# Antibody Fv edits against a bacterial DUF2188 domain-containing protein

Target, a DUF2188 domain-containing protein: MPWNKNDYPDAMKNLNKEVKEKAIEIANSLVEDGYEEGRAIPIAIDEAEKIGNTKNDEIYQLINQNDQWAIKKEGAERASKTFETKEEALKYGDELLAKKQIQLKVYKKDGALERTKKYSEK

Starting Fv, with heavy (HC) and light (LC) chains each numbered sequentially: VH: QVQLQQSGSELVRPGASVKLSCKASGYTTDKGADHWVKQRPGQGLEWIGTIYRTLGMTYYDEKFKNKATLTVDTSSSTAFMQLSSLTSEDSAVYFCTREERYPETGEVSYYWGQGTLVTVSA VL: QAVVTQESALTTSPGETVTLTCRSSTGAVTTSNYANWVQEKPDHFFTGLIGDTNNRLPGVPARFSGSLIGHKAALTITGAQTEDESVYFCALETLGLMVFGGGTKLTVL

A model of the two together, with the target as the first chain:
């Protein structure tokens, strides 16, 4: 059943209006092409976030600095918080993802980008 | 049945770009996706990215998002991958795979091309 | 992120039933991972066998079947034949990202 702005998947509930409407459009198109909902919905959300609104999502970095792990907003001069281990930093980063619509860029100790985590990541 | 014909081998210099093609013939649809896969000698398979034909949406592995660009020409049933800023690490065989979806029957099929060898040499 | 693990090698005999498995580092494999099985024969000749966990693709012999067993994707060859000697790859999708396993070399003696 195609969705609309008044009847959409629960996974989209925390998207801002512009991103949500785009995600609904993409998910409907994928379902009409024969993709099941469990596949279509995550793809649609990810694509809508890429197209519509990276400007509105705050981007945080999880980086190694001075032999500590830090989480900081991209572009900020100082870290929001520092940690002794990457595991501790990841736990804090996951808490931010649960509370805010952000992206979290996770870097390796050598400075290479390892992955980007998003709000809808389980 | 669908058959895929990939473009011929490429011998190129570092820093160059190439555009590989993957032409489908037979009972084809606009519905579904094309996937691109890399295989270096003695190595397993690496997924590069996917393009969904109806909307032209692209999805890339993080390692390839600044390396590969996927496009499709649905009028000719041809998928393309451009690889940029080539290095010796890009020397590999590249495969297209075509996911065909038939929403009226619910059928799905997956087809593989024969591969295109790219050799990057000074 | 996810690592997909397959047996590196298995040996069977003609007429025997053999099962290849495909495990994800992130948890149990389910139908939401859309497991695919692909056969590689010499000179990079790939043939899709199974799509979306258990959907046998057109032209694939009935002896090939796909399933979920013990939280893994599985490819079962019932009554293996000498021509089934190949490398078999699985691929799993997680949140739009596809990951291949390392491949299983099947020897049929």
């Amino acid at each position: 059943m195609p969705w609309n702005k008044n009847d959409y998947p629960d996974a989209m509930k925390n998207l801002n209006k512009e991103v949500k409407e785009k995600a609904i459009e993409i998910a409907n198109s994928l379902v009409e092409d024969g993709y099941e909902e469990g596949r279509a919905i995550p793809i649609a959300i990810d694509e809508a976030e890429k197209i519509g609104n990276t400007k509105n999502d705050e981007i945080y970095q999880l980086i190694n600095q001075n032999d500590q792990w830090a989480i900081k907003k991209e572009g900020a001069e100082r870290a929001s918080k520092t940690f002794e281990t990457k595991e501790e930093a990841l736990k804090y980063g996951d808490e931010l993802l649960a509370k805010k619509q952000i992206q979290l860029k996770v870097y390796k100790k050598d400075g290479a980008l390892e992955r980007t985590k998003k709000y809808s990541e389980k | 049945q669908v058959q895929l014909q990939q473009s011929g081998s490429e011998l190129v210099r570092p820093g160059a770009s190439v555009k590989l093609s993957c032409k489908a013939s037979g009972y084809t649809t606009d519905k579904g996706a094309d996937h691109w896969v890399k295989q270096r000698p003695g190595q397993g398979l690496e997924w590069i990215g996917t393009i969904y034909r109806t909307l032209g949406m692209t999805y890339y592995d993080e390692k390839f998002k600044n390396k590969a660009t996927l496009t499709v020409d649905t009028s000719s049933s041809t998928a393309f991958m451009q690889l940029s800023s080539l290095t010796s690490e890009d020397s590999a065989v590249y495969f297209c795979t075509r996911e065909e979806r038939y929403p009226e029957t619910g059928e799905v099929s997956y087809y593989w091309g024969q591969g295109t060898l790219v050799t990057v040499s000074a | 992120q996810a690592v997909v693990t397959q047996e590196s090698a298995l040996t069977t005999s003609p007429g025997e039933t053999v099962t290849l498995t495909c495990r994800s580092s992130t948890g149990a494999v389910t139908t939401s991972n859309y497991a695919n099985w692909v056969q590689e024969k010499p000179d990079h000749f790939f043939t899709g066998l199974i799509g979306d966990t258990n959907n046998r693709l057109p032209g694939v012999p009935a002896r090939f079947s796909g399933s979920l067993i013990g939280h893994k994707a599985a490819l079962t060859i019932t009554g293996a034949q000498t021509e089934d000697e190949s490398v078999y790859f699985c691929a799993l999708e997680t949140l739009g990202l596809m990951v291949f396993g390392g491949g299983t070399k099947l020897t049929v003696l």

All structures and binding changes described here are computational predictions, not experimental observations.

## CDR-H1 and CDR-H3 at the target's G34–Y35 loop

The mutant combining HC K31→R (CDR-H1) and HC R101→P (CDR-H3) has lower predicted affinity than the starting design. HC R31 still touches target D33 but lacks the lysine's salt bridge. HC P101 rests against target D33, G34 and Y35, but cannot donate the hydrogen bond that arginine makes to the G34 backbone. The salt bridge to target R39 also passes from LC D52 to HC E99. Either edit could account for the decline.

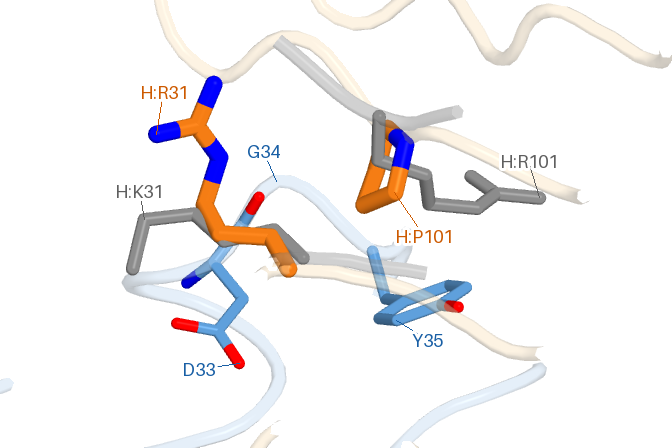
HC R101→P and HC K31→R, with the old binder overlaid on the new pose, old side chains in gray, new ones in orange and target D33, G34 and Y35 in blue. Dashes in these pictures mark polar contacts in a single prediction; some don't hold up in repeat predictions, and the text doesn't count them.

On its own, HC E99→Q in CDR-H3 is disfavored by the calculation. The amide preserves the hydrogen bond to target Y35 but no longer packs against it, and HC K31 loses its salt bridge to target D33. With target R39 nearby, the glutamate's negative charge may also matter.

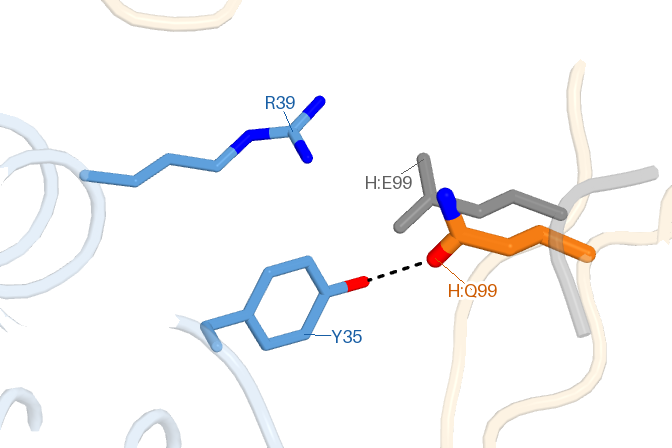
HC E99→Q with target Y35 and R39.

## CDR-H2 and CDR-H3 around target Y35

Pairing HC Y52→F (CDR-H2) with LC L57→F (CDR-L2) gives higher predicted affinity, and this mutant becomes the best design so far. Without the hydroxyl, the HC ring lies against target L30 and Y35 just as before. LC position 57 has no persistent contact with the target as either residue, so the contacts do not explain the gain.

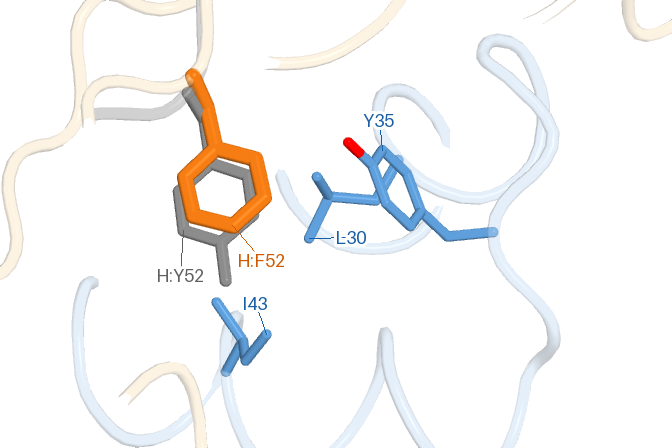
HC Y52→F with target L30, Y35 and I43.

HC R101→E ranks far worse than the best design so far, and its pose cannot be predicted with confidence. The arginine sits close to the like-charged target R39, which might seem to invite a charge reversal. However, it also packs against target Y35 and hydrogen-bonds to the G34 backbone. Glutamate probably cannot replace these interactions, and it may be repelled by the acidic residues flanking this loop.

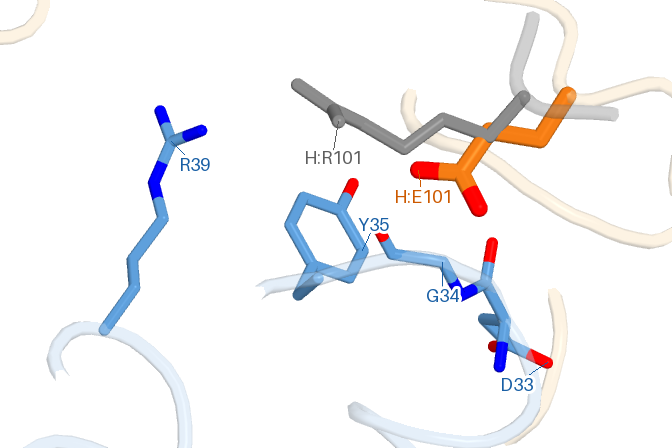
HC R101→E, overlaid on the earlier design's pose, with target D33, G34, Y35 and R39.

The calculation strongly disfavors HC R101→L together with HC P103→Y, both in CDR-H3. The leucine covers target D33, G34 and Y35 without the hydrogen bond, while the tyrosine lies on target E32 instead of the proline's D33 and G34. The pose moves, with HC F52 trading target L30 for I43 and HC L55 leaving target S29. Larger hydrophobic surfaces here apparently do not compensate for what is lost.

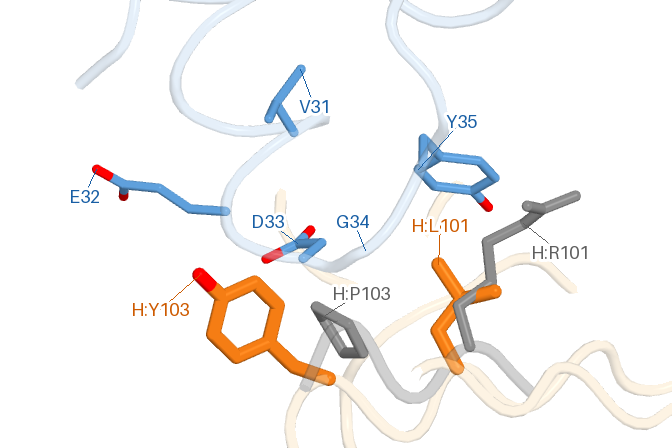
HC R101→L and HC P103→Y, with the old binder overlaid on the new pose, beside target E32, D33, G34 and Y35.

Predicted affinity is lower for HC F52→Y combined with LC Y34→L (CDR-L1). The restored HC tyrosine contacts target Y35 and I43 and hydrogen-bonds to R39. The LC leucine still touches target R39 but gives up the tyrosine's packing and hydrogen bond with E36. LC D52 also loses its salt bridge to target R39, which HC E99 takes over, and ends up near the like-charged E36. The lost grip on E36 is a plausible cause, though the edits are not separated.

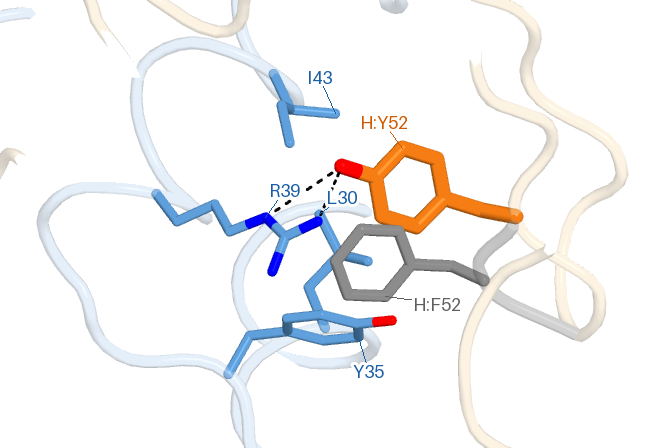
HC F52→Y with target L30, Y35, R39 and I43.

## CDR-H2 along the target helices

The single edit HC M57→I in CDR-H2 ranks better and is carried forward. Methionine reaches target I26, L30 and E47, whereas isoleucine settles against I43 and E47. HC F52 likewise moves from target L30 to I43, and the HC T58 backbone gains a hydrogen bond to target K50. The shorter, branched side chain seems to seat the loop more snugly on the helix bearing I43.

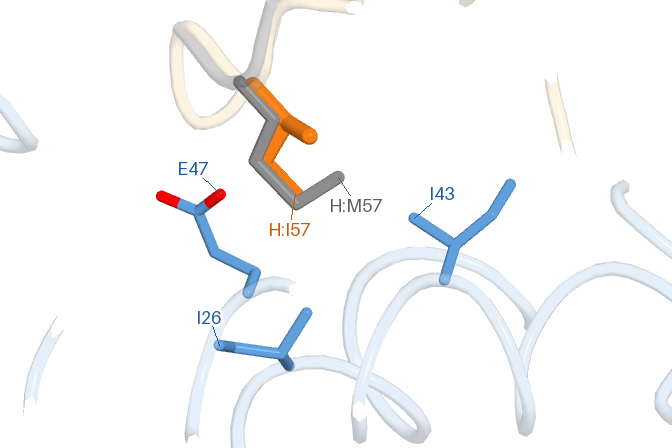
HC M57→I, with the old binder overlaid on the new pose, beside target I26, I43 and E47.

A mutant with HC L55→A (CDR-H2) and HC R101→K ranks worse. Leucine packs against target I26 and S29, but alanine only grazes S29. Lysine keeps the positive charge and lies against target G34 and Y35. The pose shifts, and the HC T58 hydrogen bond to target K50 disappears. Reduced hydrophobic cover of I26 may contribute, as may the loss of arginine's flat guanidinium group.

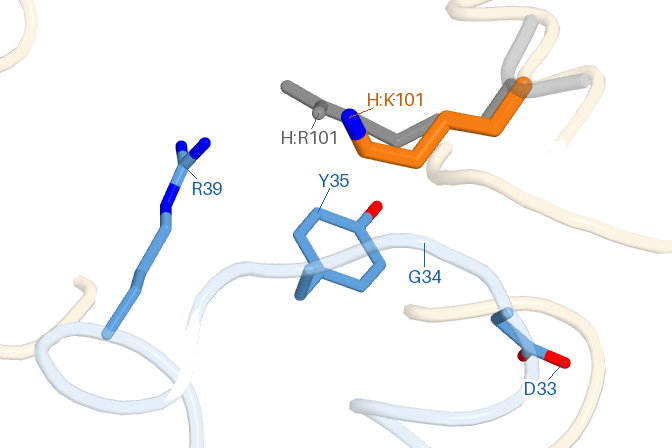
HC R101→K with target D33, G34, Y35 and R39.

The calculation favors HC D34→S (CDR-H1), HC F52→Y and LC L95→D (CDR-L3) together, making this the best design so far. HC position 34 has no stable target contact before or after, and HC Y52 keeps the phenylalanine's contacts with target Y35 and I43. LC D95 gives up the leucine's contact with target P42. Elsewhere, the HC A33 backbone gains a hydrogen bond to target Y35 and HC Y59 packs against target D46, while HC L55 leaves target S29. The benefit may therefore be indirect, and no single edit can be credited.

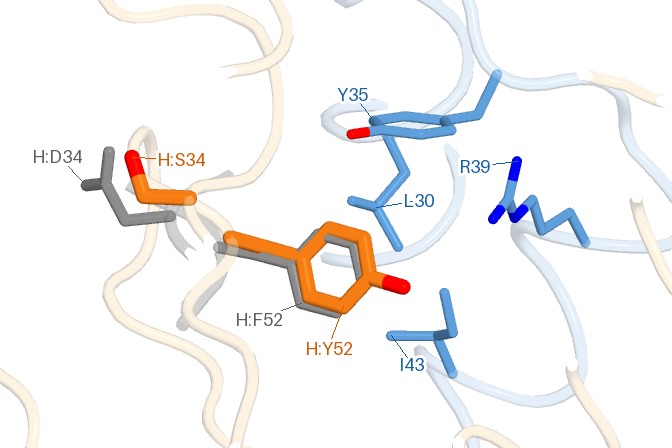
HC F52→Y and HC D34→S with target L30, Y35, R39 and I43.

With HC Y52→I and HC Y59→R, both in CDR-H2, predicted affinity is lower. The isoleucine touches target L30 and I43 but not Y35, and HC E99 also stops packing against Y35. The arginine forms a salt bridge to target D46, replacing a tyrosine that hydrogen-bonds to D46 and packs against both it and I43. The new charge pair apparently does not offset the lost aromatic packing.

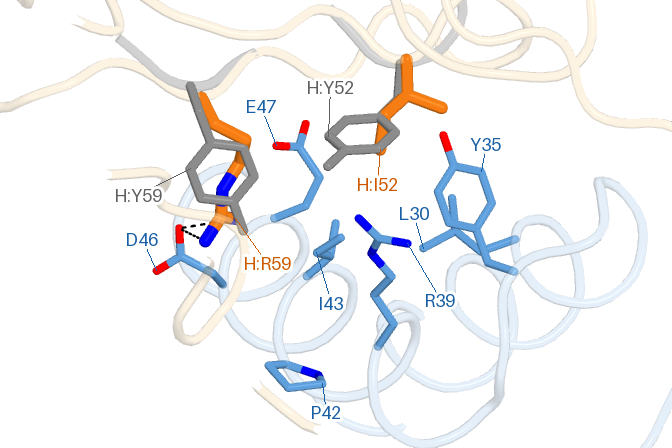
HC Y59→R and HC Y52→I with target L30, Y35, I43 and D46.

HC I57→D with HC P103→S is strongly disfavored, and no reliable pose emerges. In the best design so far, HC I57 lies against target I43 and E47, and HC P103 against target D33. Aspartate would put a negative charge beside a hydrophobic residue and another acid, while serine could loosen CDR-H3. Both explanations remain tentative.

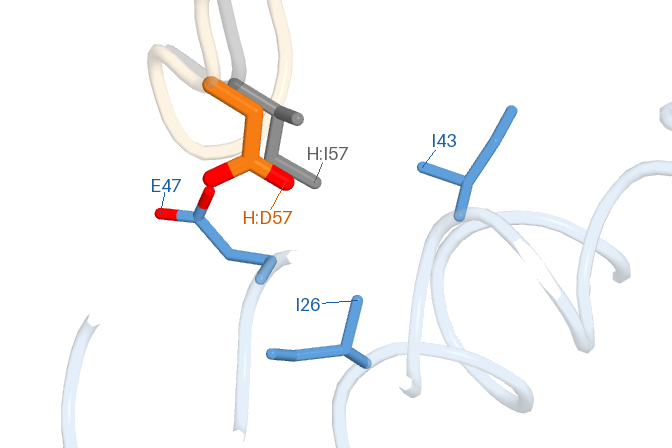
HC I57→D, overlaid on the earlier design's pose, with target I26, I43 and E47.

## Target Y35 to R39 and the surrounding contacts

Predicted affinity is much lower for HC E99→W plus LC D52→Q (CDR-L2). Neither new side chain keeps a lasting contact with the target. The glutamate's packing and hydrogen bond with target Y35 are lost, as is the aspartate's salt bridge to target R39. The HC A33 bond to target Y35 and HC Y59 packing on target D46 also go. The result suggests that this region prefers acidic partners.

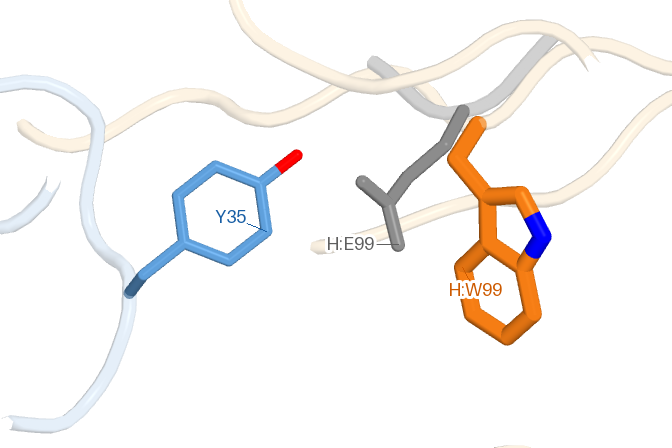
HC E99→W with target Y35.

The combination of HC Y59→F, HC P103→A and LC Y34→D ranks far worse, with a pose too uncertain to interpret. Phenylalanine lacks the hydroxyl that bonds to target D46, and alanine removes the proline ring that rests on target D33. The LC aspartate replaces a ring lying on target E36 and R39 with a charge that could repel E36. Their individual costs are unknown.

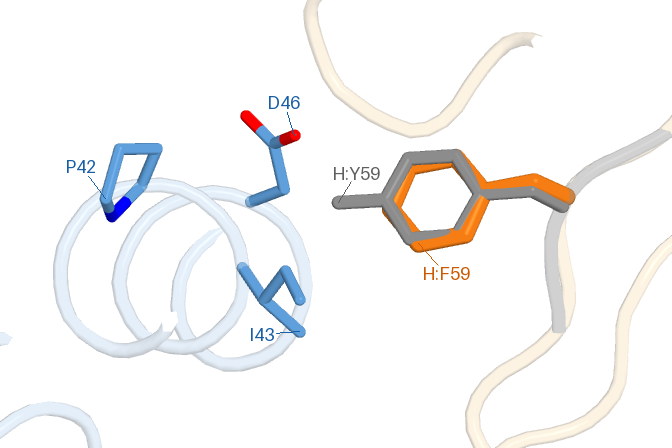
HC Y59→F, overlaid on the earlier design's pose, with target P42, I43 and D46.

HC T54→L (CDR-H2) and HC R101→Y together also rank far worse and yield no dependable pose. The threonine packs against target D33 and hydrogen-bonds to it, a bond that a leucine side chain cannot make. Tyrosine removes the arginine's charge and may not reproduce its bond to the target G34 backbone.

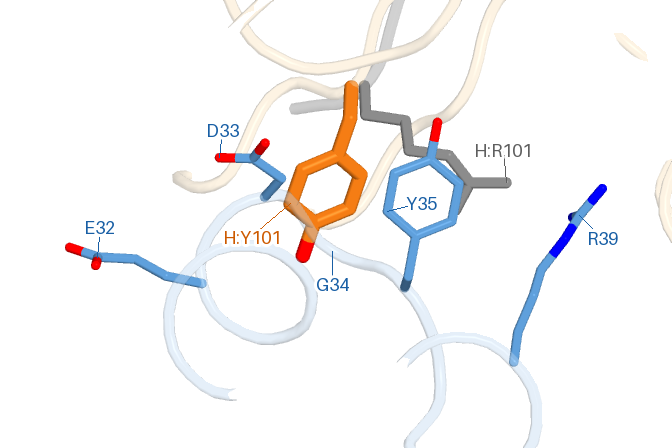
HC R101→Y, overlaid on the earlier design's pose, with target D33, G34, Y35 and R39.

For HC G32→V (CDR-H1), HC L55→K and LC Y34→W, predicted affinity is much lower. The valine, like the glycine, only brushes target Y35. The lysine exchanges packing on target I26 for contact with S29 and a salt bridge to E25. The tryptophan spans target E36, G38 and R39 but loses the hydrogen bond to E36. HC E99 turns from target Y35 to R39, and the HC A33 bond to Y35 breaks. Disruption around Y35 may outweigh the added contacts.

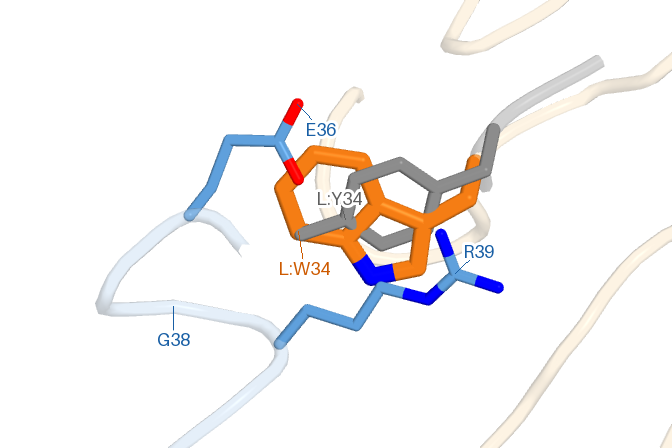
LC Y34→W with target E36, G38 and R39.

The mutant carrying HC K31→R, HC G32→P and HC Y59→F is strongly disfavored by the calculation. The arginine touches target D33 as the lysine does, and the proline adds packing on target D33 and Y35. The phenylalanine stays against target I43 and D46 but cannot hydrogen-bond to D46. The backbone bonds from HC A33 to target Y35 and HC T58 to target K50 are lost, along with HC I57 packing on target I43. Proline may distort CDR-H1, although its effect is not isolated.

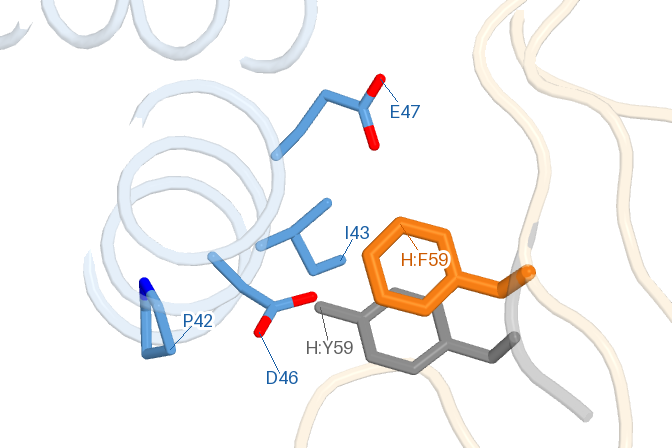
HC Y59→F with target P42, I43, D46 and E47.

## The whole interface

The best design overall carries HC D34→S, HC M57→I, LC L57→F and LC L95→D, with HC position 52 back at tyrosine. Its predicted affinity is much higher than that of the starting design, and its interface is modelled with confidence.

Final sequence: VH: QVQLQQSGSELVRPGASVKLSCKASGYTTDKGASHWVKQRPGQGLEWIGTIYRTLGITYYDEKFKNKATLTVDTSSSTAFMQLSSLTSEDSAVYFCTREERYPETGEVSYYWGQGTLVTVSA VL: QAVVTQESALTTSPGETVTLTCRSSTGAVTTSNYANWVQEKPDHFFTGLIGDTNNRFPGVPARFSGSLIGHKAALTITGAQTEDESVYFCALETDGLMVFGGGTKLTVL

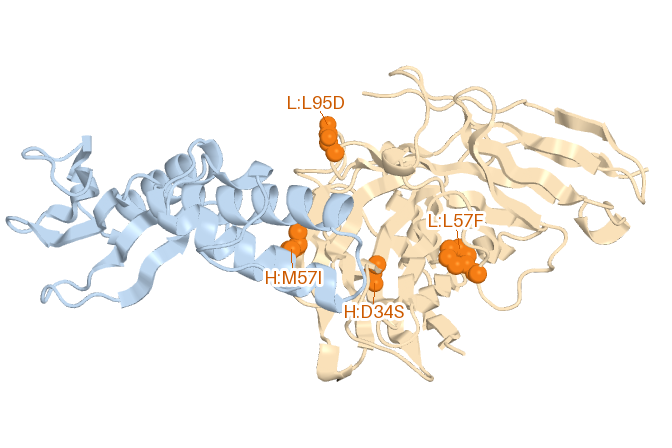
The final complex, with the target in pale blue, the binder in pale orange and side chains that differ from the start as orange spheres.

## What the target wants from a binder

At the target's D33–Y35 segment, the predictions favor a mix of packing and hydrogen bonds. HC E99 and the HC A33 backbone bond to Y35, HC R101 bonds to the G34 backbone, and HC K31, T54 and P103 contact D33. Glutamate is preferred over glutamine at HC 99. Every mutant replacing HC R101 ranks worse, although only the glutamate is tested alone.

On the target helices, the predictions favor hydrophobic cover of I26 and I43. This comes from leucine at HC 55, isoleucine at HC 57, an aromatic ring at HC 52 and tyrosine at HC 59, whose hydroxyl also reaches target D46. HC M57→I is the only gain traced to one edit. On the light chain, the favored arrangement has LC Y34 against target E36 and R39, with the acidic LC D52 and E93 pairing with R39.

The calculations argue against an acid at HC 101 and, less directly, against acids at HC 57 and LC 34 or replacing HC G32 and P103. They also caution against trading hydrophobic packing for a salt bridge, since the mutants that do so at HC 55 and HC 59 have lower predicted affinity.